Binding the sheet face of MoaD with a helical minibinder

The binder covered a β-sheet face, with its neighboring loops and the edge of a helix, on the molybdenum cofactor biosynthesis protein MoaD from Desulfurella. Aromatic and aliphatic side chains lay on this surface beside charged ones.

Target sequence: MIIRFYSTLREKVGKSVEINKDQVDIKSLIELLGIKDYIVDNNNLVIGTMILVNGKNILHINGLGTIVKNNDSVDFFPPAAGG

Starting binder, 63 residues: SRAQRIIESLRGDRAFQEVAKERGRKVVRQMVENMAMLFGYQNDPEVKRIVLDEAFRMHDAAH

Structure prediction before any mutation:
């Protein structure tokens, strides 16, 4: 699976990473990637976080329980920095 | 106008600039939908249409 990061996440973990895994849910993926502290608060996504699986927002799939398969693309958008 | 303020916020958004250069219109649409929830215009189809049209224009110009 190809994982892409945007905005301030790029400074923490880079632009992208490739993971070879048959499947994983988004919650477990966040922990595996080491990004939990940036986008999760008390088991919920921080308001303003957007996560896409194959260009579709996980809020319209199964939230943090959304299954990602090895051929999927995931995009992580952190909450907007103050502007 | 409300739509213009939202468009100006999008124009200055680092994540949008990255998406405009690196991704396609499908991702742009999702960013605009996410902004609609955050800025409270998810139930205003005219504002959503105006913002989406301008976001697509900005994206296409970056390619």
């Amino acid at each position: 699976m190809i994982i892409r990061f945007y905005s301030t996440l790029r400074e923490k973990v880079g632009k992208s990473v490739e993971i070879n895994k048959d499947q994983v849910d988004i919650k477990s993926l966040i922990e595996l990637l080491g990004i939990k502290d940036y986008i999760v608060d008390n088991n919920n996504l921080v308001i303003g976080t957007m996560i896409l699986v194959n260009g579709k927002n996980i809020l319209h799939i199964n939230g943090l329980g959304t299954i990602v398969k090895n051929n999927d693309s995931v995009d992580f958008f952190p909450p907007a920095a103050g502007g | 106008s409300r739509a213009q303020r939202i468009i100006e916020s999008l124009r200055g958004d680092r994540a949008f600039q990255e998406v405009a250069k690196e991704r396609g219109r499908k991702v742009v649409r999702q960013m605009v939908e996410n902004m609609a929830m955050l800025f409270g215009y998810q139930n205003d189809p005219e504002v959503k249409r105006i913002v989406l049209d301008e976001a697509f224009r900005m994206h296409d110009a970056a390619h």

The binder's second and third helices lay across target Tyr6, Met50, Leu52 and Phe77, with salt bridges reaching target Arg10, Glu11 and Asp75. All structures and binding effects were computed from modelled interfaces, not measured. Each trial mutated the parent sequence, meaning the best design so far. Residues below belong to the binder unless marked as the target's.

Trial 1, the p.Ala15Glu and p.Leu38Ile variant, was predicted to bind far worse and was dropped. Ala15 had rested against target Phe77, and Leu38 against target Gly48. The variant could not be placed reliably, so a penalty for burying a carboxylate against the aromatic ring was only an inference.

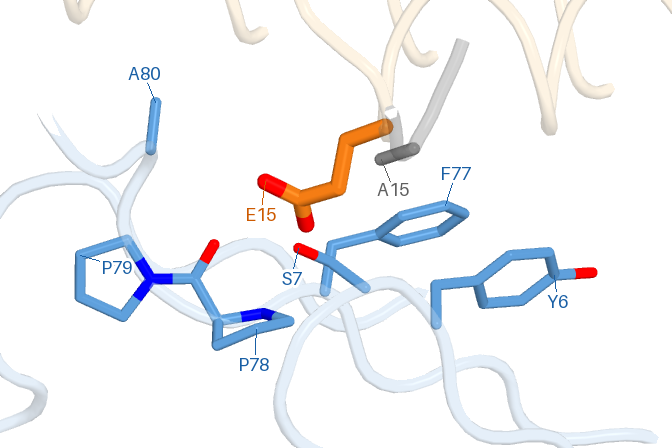
The p.Ala15Glu site near target Tyr6 and Phe77, with the old side chain gray, the new one orange and target residues blue. Throughout, dashed lines are the polar contacts of just the one model drawn; the text goes by what most predictions agree on, which may be fewer bonds.

With p.Glu18Ala and p.Glu22Arg in place in trial 2, predicted binding fell steeply. Both glutamates, on the second helix, had formed salt bridges with target Arg10. No dependable binding arrangement emerged, plausibly because a positive charge now stood where the acidic pair had been.

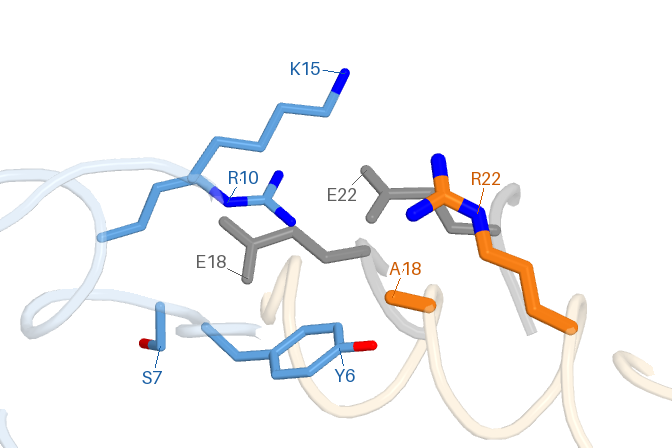
The p.Glu18Ala and p.Glu22Arg sites with target Tyr6, Ser7 and Arg10.

Against the parent sequence, trial 3, p.Asn34Phe with p.Met35Arg, ranked higher for predicted binding, and both mutations were carried forward. On the third helix, Asn34 had touched target Met50, whereas Phe34 also covered target Gly48 and Thr49. Met37 gained contact with target Leu59. Position 35 made no steady contact before or after, so broader nonpolar packing by the ring was the likelier explanation, although it was not isolated.

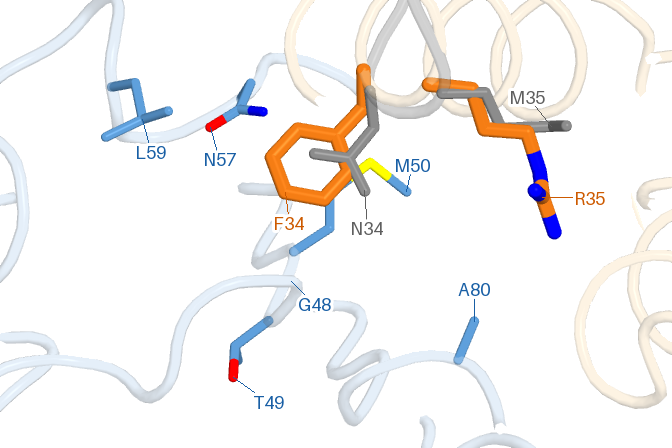
The p.Asn34Phe and p.Met35Arg sites with target Gly48, Thr49 and Met50.

In trial 4, p.Arg23Ala and p.Leu38Val greatly weakened predicted affinity. From the loop between the contacting helices, Arg23 had formed a salt bridge with target Asp75 and a hydrogen bond with target Tyr6, while lying against target Arg4 despite their like charges. Ala23 only grazed that tyrosine, and Val38 lost target Gly48. Ala15 and Met37 also lost their contacts, suggesting a wider loosening.

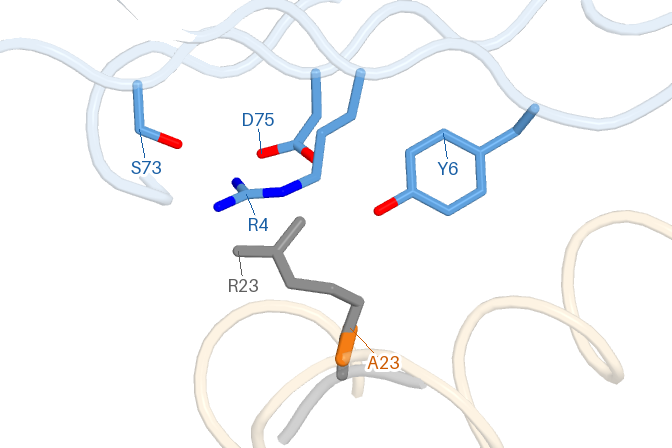
The p.Arg23Ala site with target Arg4, Tyr6 and Asp75.

The trial 5 binder, with p.Arg23Gln and p.Gln30Ala, was expected to bind far less avidly than the parent sequence. Its position on the target was uncertain. Neutral glutamine could not replace the salt bridge to target Asp75, and alanine probably gave up the packing of Gln30 against target Leu52.

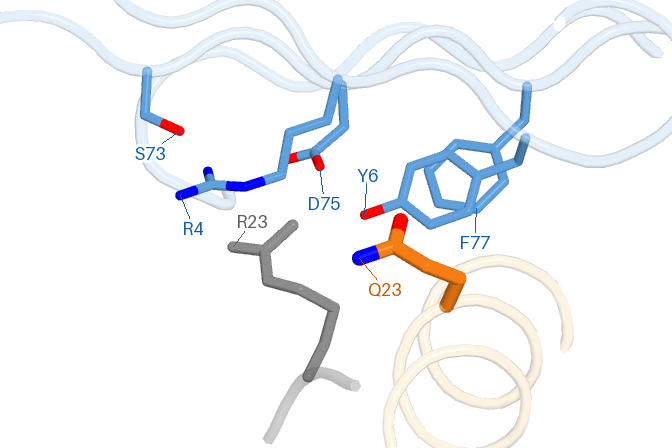
The p.Arg23Gln site, overlaid on the earlier pose, with target Arg4, Tyr6 and Asp75.

In trial 6, p.Glu18Asp, p.Lys26Asp and p.Leu38Ile were together unfavorable for predicted binding. Asp18 kept the bonds to target Ser7 and Arg10, and Ile38 still met target Gly48. Lys26, however, had hydrogen-bonded to the backbone of target Asn54 and lain against target Gly55, and Asp26 did neither. Arg14 lost its hydrogen bond to target Ser7, and Ala15 left target Phe77. These losses apparently outweighed new packing, such as Phe34 against target Leu59.

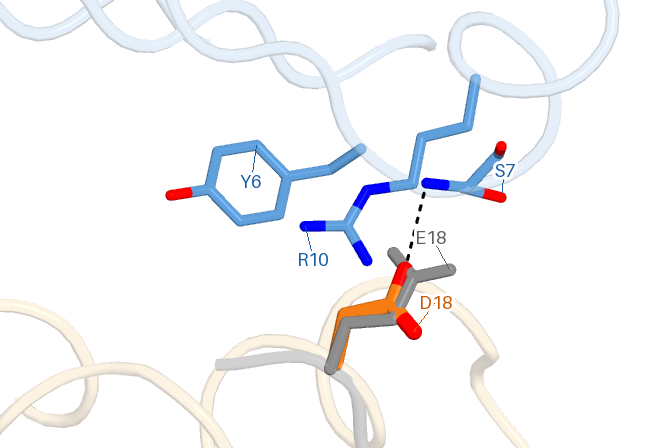
The p.Glu18Asp site with target Tyr6, Ser7 and Arg10.

Trial 7, the p.Arg14Tyr and p.Arg23Glu variant, was predicted to bind much worse and was discarded. The arginines had paired with target Glu11 and Asp75, respectively. No trustworthy complex was obtained, but repulsion between Glu23 and that aspartate was a reasonable suspect.

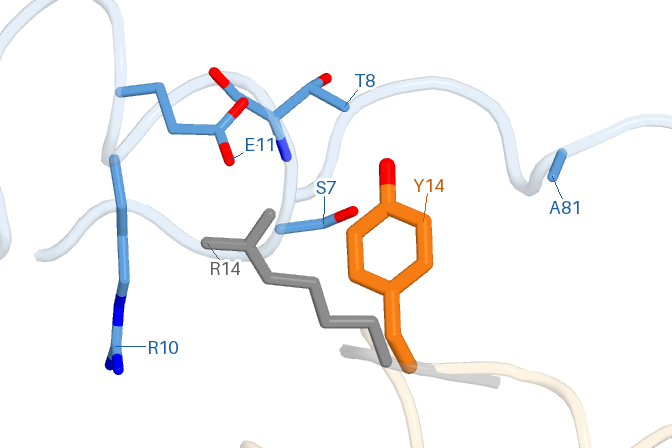
The p.Arg14Tyr site, overlaid on the earlier pose, with target Ser7 and Glu11.

With p.Arg14Pro and p.Val19Ala in trial 8, predicted binding rose, and both entered the parent sequence. Pro14 only brushed target Ser7, giving up the hydrogen bond there and the salt bridge to target Glu11. Ala19 kept target Phe77 but lost target Tyr6, and Met37 left target Leu59. In exchange, Glu18 gained packing against target Tyr6, and Val27 against target Phe77. The smaller alanine may have let the helices settle differently, and proline may have suited the start of the second helix.

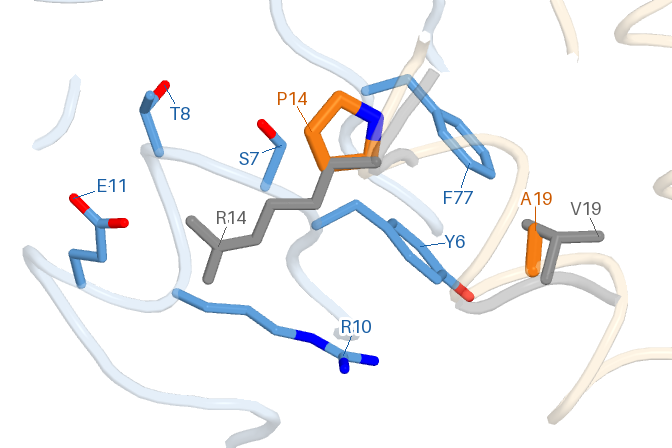
The p.Arg14Pro and p.Val19Ala sites with target Tyr6, Ser7, Glu11 and Phe77.

Compared with the parent sequence, trial 9, combining p.Arg11Lys, p.Ala20Leu and p.Lys48Val, ranked higher for predicted binding, and all three were kept. These positions, on the first, second and fourth helices, had no steady target contact before or after, and Glu18 lost its packing against target Tyr6. The contacts did not explain the gain.

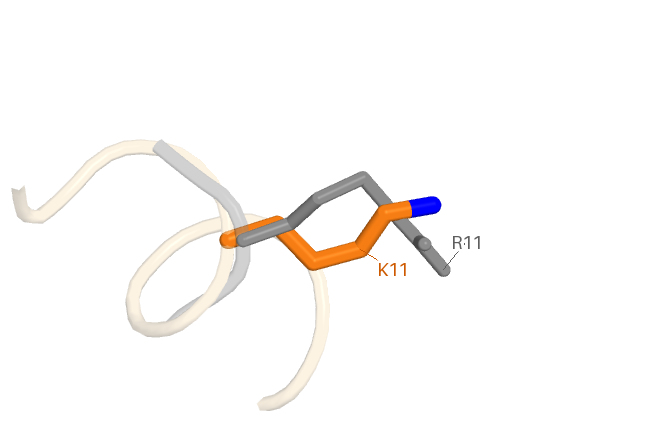
The p.Arg11Lys site, with no target residue close enough to draw.

In trial 10, p.Asp13Gln and p.Val27Lys sharply weakened predicted affinity. Asp13, in a loop, had touched target Ala80, while Val27 had nestled against target Leu52 and Phe77. The variant found no convincing placement, perhaps because lysine brought a charge onto that hydrophobic patch.

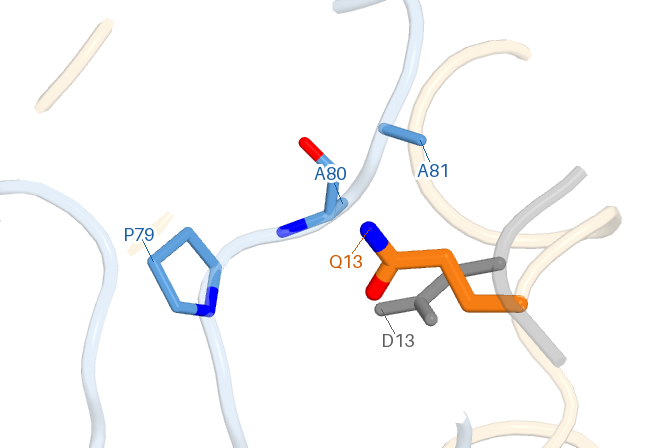
The p.Asp13Gln site, overlaid on the earlier pose, with target Pro79, Ala80 and Ala81.

The trial 11 binder, with p.Ala15Ser and p.Phe34Trp, was expected to bind less avidly than the parent sequence. Ser15 still touched target Phe77. Trp34 kept the phenylalanine's contacts, reached target Leu59 and hydrogen-bonded to the backbone of target Gly48. The contacts left the decline unexplained, though burying the serine hydroxyl might have carried a cost.

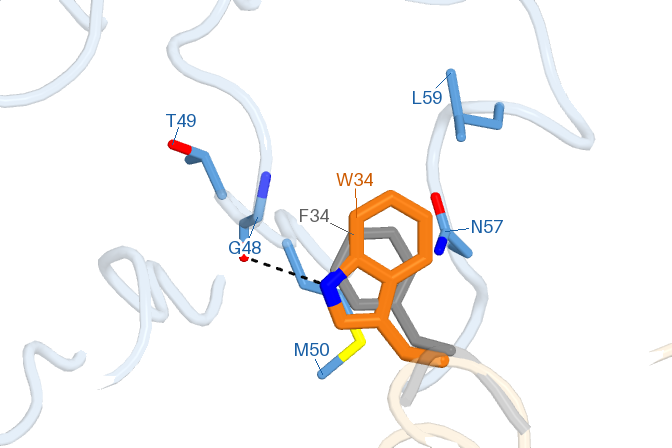
The p.Phe34Trp site with target Gly48, Met50 and Leu59.

In trial 12, p.Arg23Lys with p.Lys26Tyr was unfavorable for modelled binding. Lys23 preserved the salt bridge to target Asp75 but lost the hydrogen bond to target Tyr6 and the packing against target Arg4 and Tyr6. Tyr26 kept target Gly55 without bonding to target Asn54, and Ala15 and Ala19 left target Phe77. Charge alone seemed an incomplete substitute for arginine's broad, hydrogen-bonding guanidinium group.

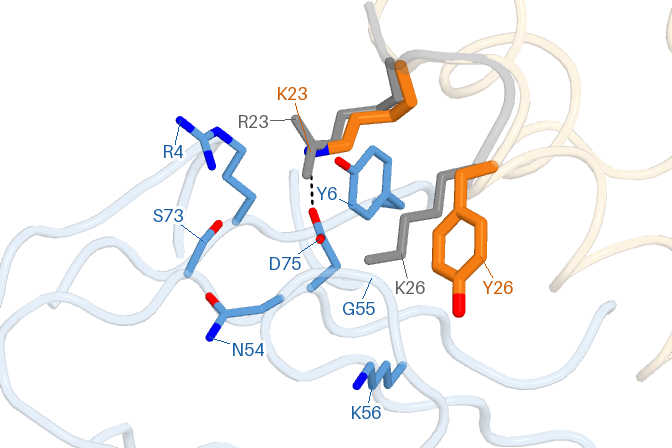
The p.Arg23Lys and p.Lys26Tyr sites with target Tyr6, Asn54, Gly55 and Asp75.

Trial 13, the p.Glu18Met and p.Phe34Leu variant, was predicted to bind far worse and was set aside. Its interface could not be modelled with confidence. Methionine could not form the salt bridge to target Arg10, and leucine presumably covered target Gly48 through Met50 less well than a flat ring.

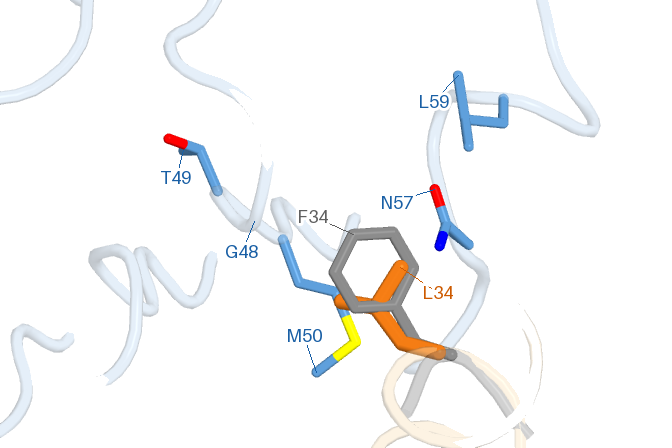
The p.Phe34Leu site, overlaid on the earlier pose, with target Gly48, Thr49 and Met50.

With p.Ala15Ile and p.Gln30Asn in trial 14, predicted binding fell a long way. Ile15 touched target Ser7 and Pro78 as well as Phe77, and Asn30 kept target Leu52 while adding a hydrogen bond to the backbone of target Gly55. Yet Ala19 lost target Phe77, suggesting that the branched isoleucine propped the helix away from the ring.

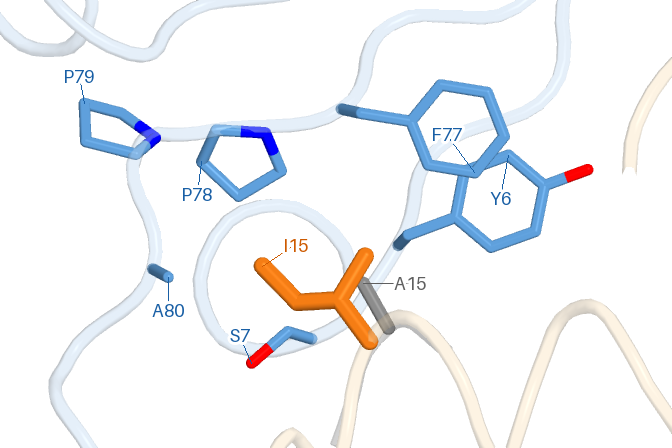
The p.Ala15Ile site with target Ser7, Phe77 and Pro78.

Set against the parent sequence, trial 15, with p.Val27Trp, p.Gln30Asn and p.Phe34Ser, ranked far lower for predicted binding. No reliable pose was found. Tryptophan may have crowded target Leu52 and Phe77 where valine had fitted, while serine removed the ring that had covered target Met50.

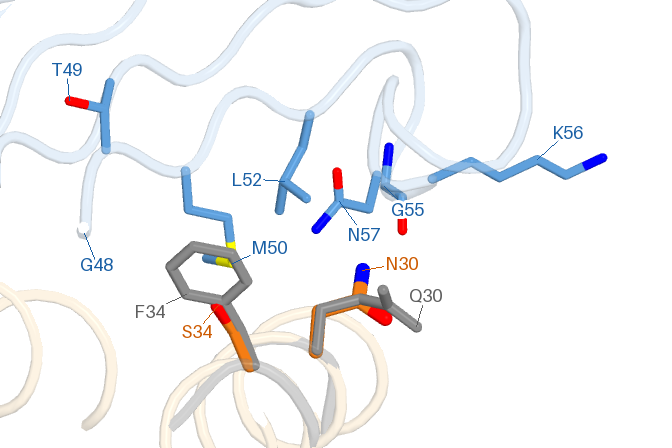
The p.Phe34Ser and p.Gln30Asn sites, overlaid on the earlier pose, with target Met50, Leu52 and Gly55.

In trial 16, p.Ala15Ile and p.Leu38Phe greatly weakened predicted affinity. Phe38 met target Ile47 instead of Gly48. Ile15 made the same contacts as in trial 14, and Ala19 again lost target Phe77. This recurrence with a different partner mutation strengthened the case for crowding at position 15 without proving it.

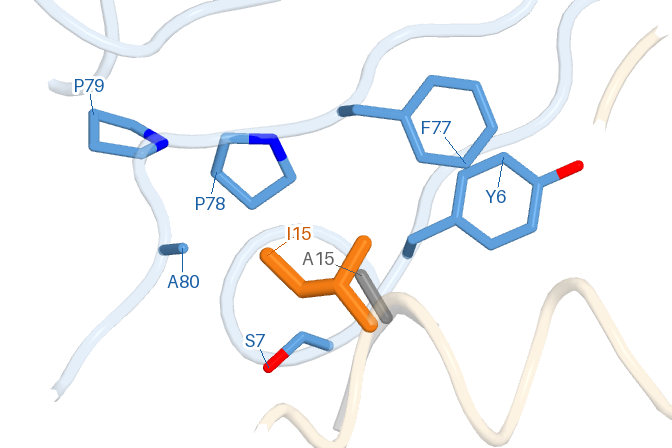
The p.Ala15Ile site with target Tyr6, Ser7, Phe77 and Pro78.

The best design overall came from trial 9 and was predicted to bind far better than the start. It carried p.Arg11Lys, p.Arg14Pro, p.Val19Ala, p.Ala20Leu, p.Asn34Phe, p.Met35Arg and p.Lys48Val, and its interface was modelled with confidence.

Final binder: SRAQRIIESLKGDPAFQEALKERGRKVVRQMVEFRAMLFGYQNDPEVVRIVLDEAFRMHDAAH

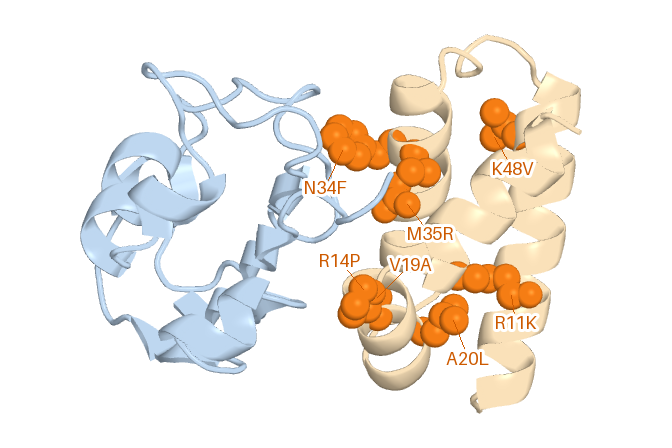
The final complex, with the target pale blue, the binder pale orange and side chains that differ from the start as orange spheres.

Because mutations always came in groups, preferences at single positions remained inferences. The predictions favored a close nonpolar fit over the sheet: small alanines at binder positions 15 and 19 against target Phe77, Val27 and Met31 over target Leu52, Phe77 and Met50, and Phe34 with Leu38 near target Gly48. Gln30 also stayed against target Leu52. Around this center they favored glutamates at 18 and 22 facing target Arg10, arginine at 23 joining target Asp75 and Tyr6, and lysine at 26 reaching the backbone of target Asn54. The salt bridge to target Glu11 was dispensable. They disfavored designs that put bulk or polarity at 15, put charge or a large ring at 27, replaced Phe34, or gave up the charge pairs with target Arg10 and Asp75.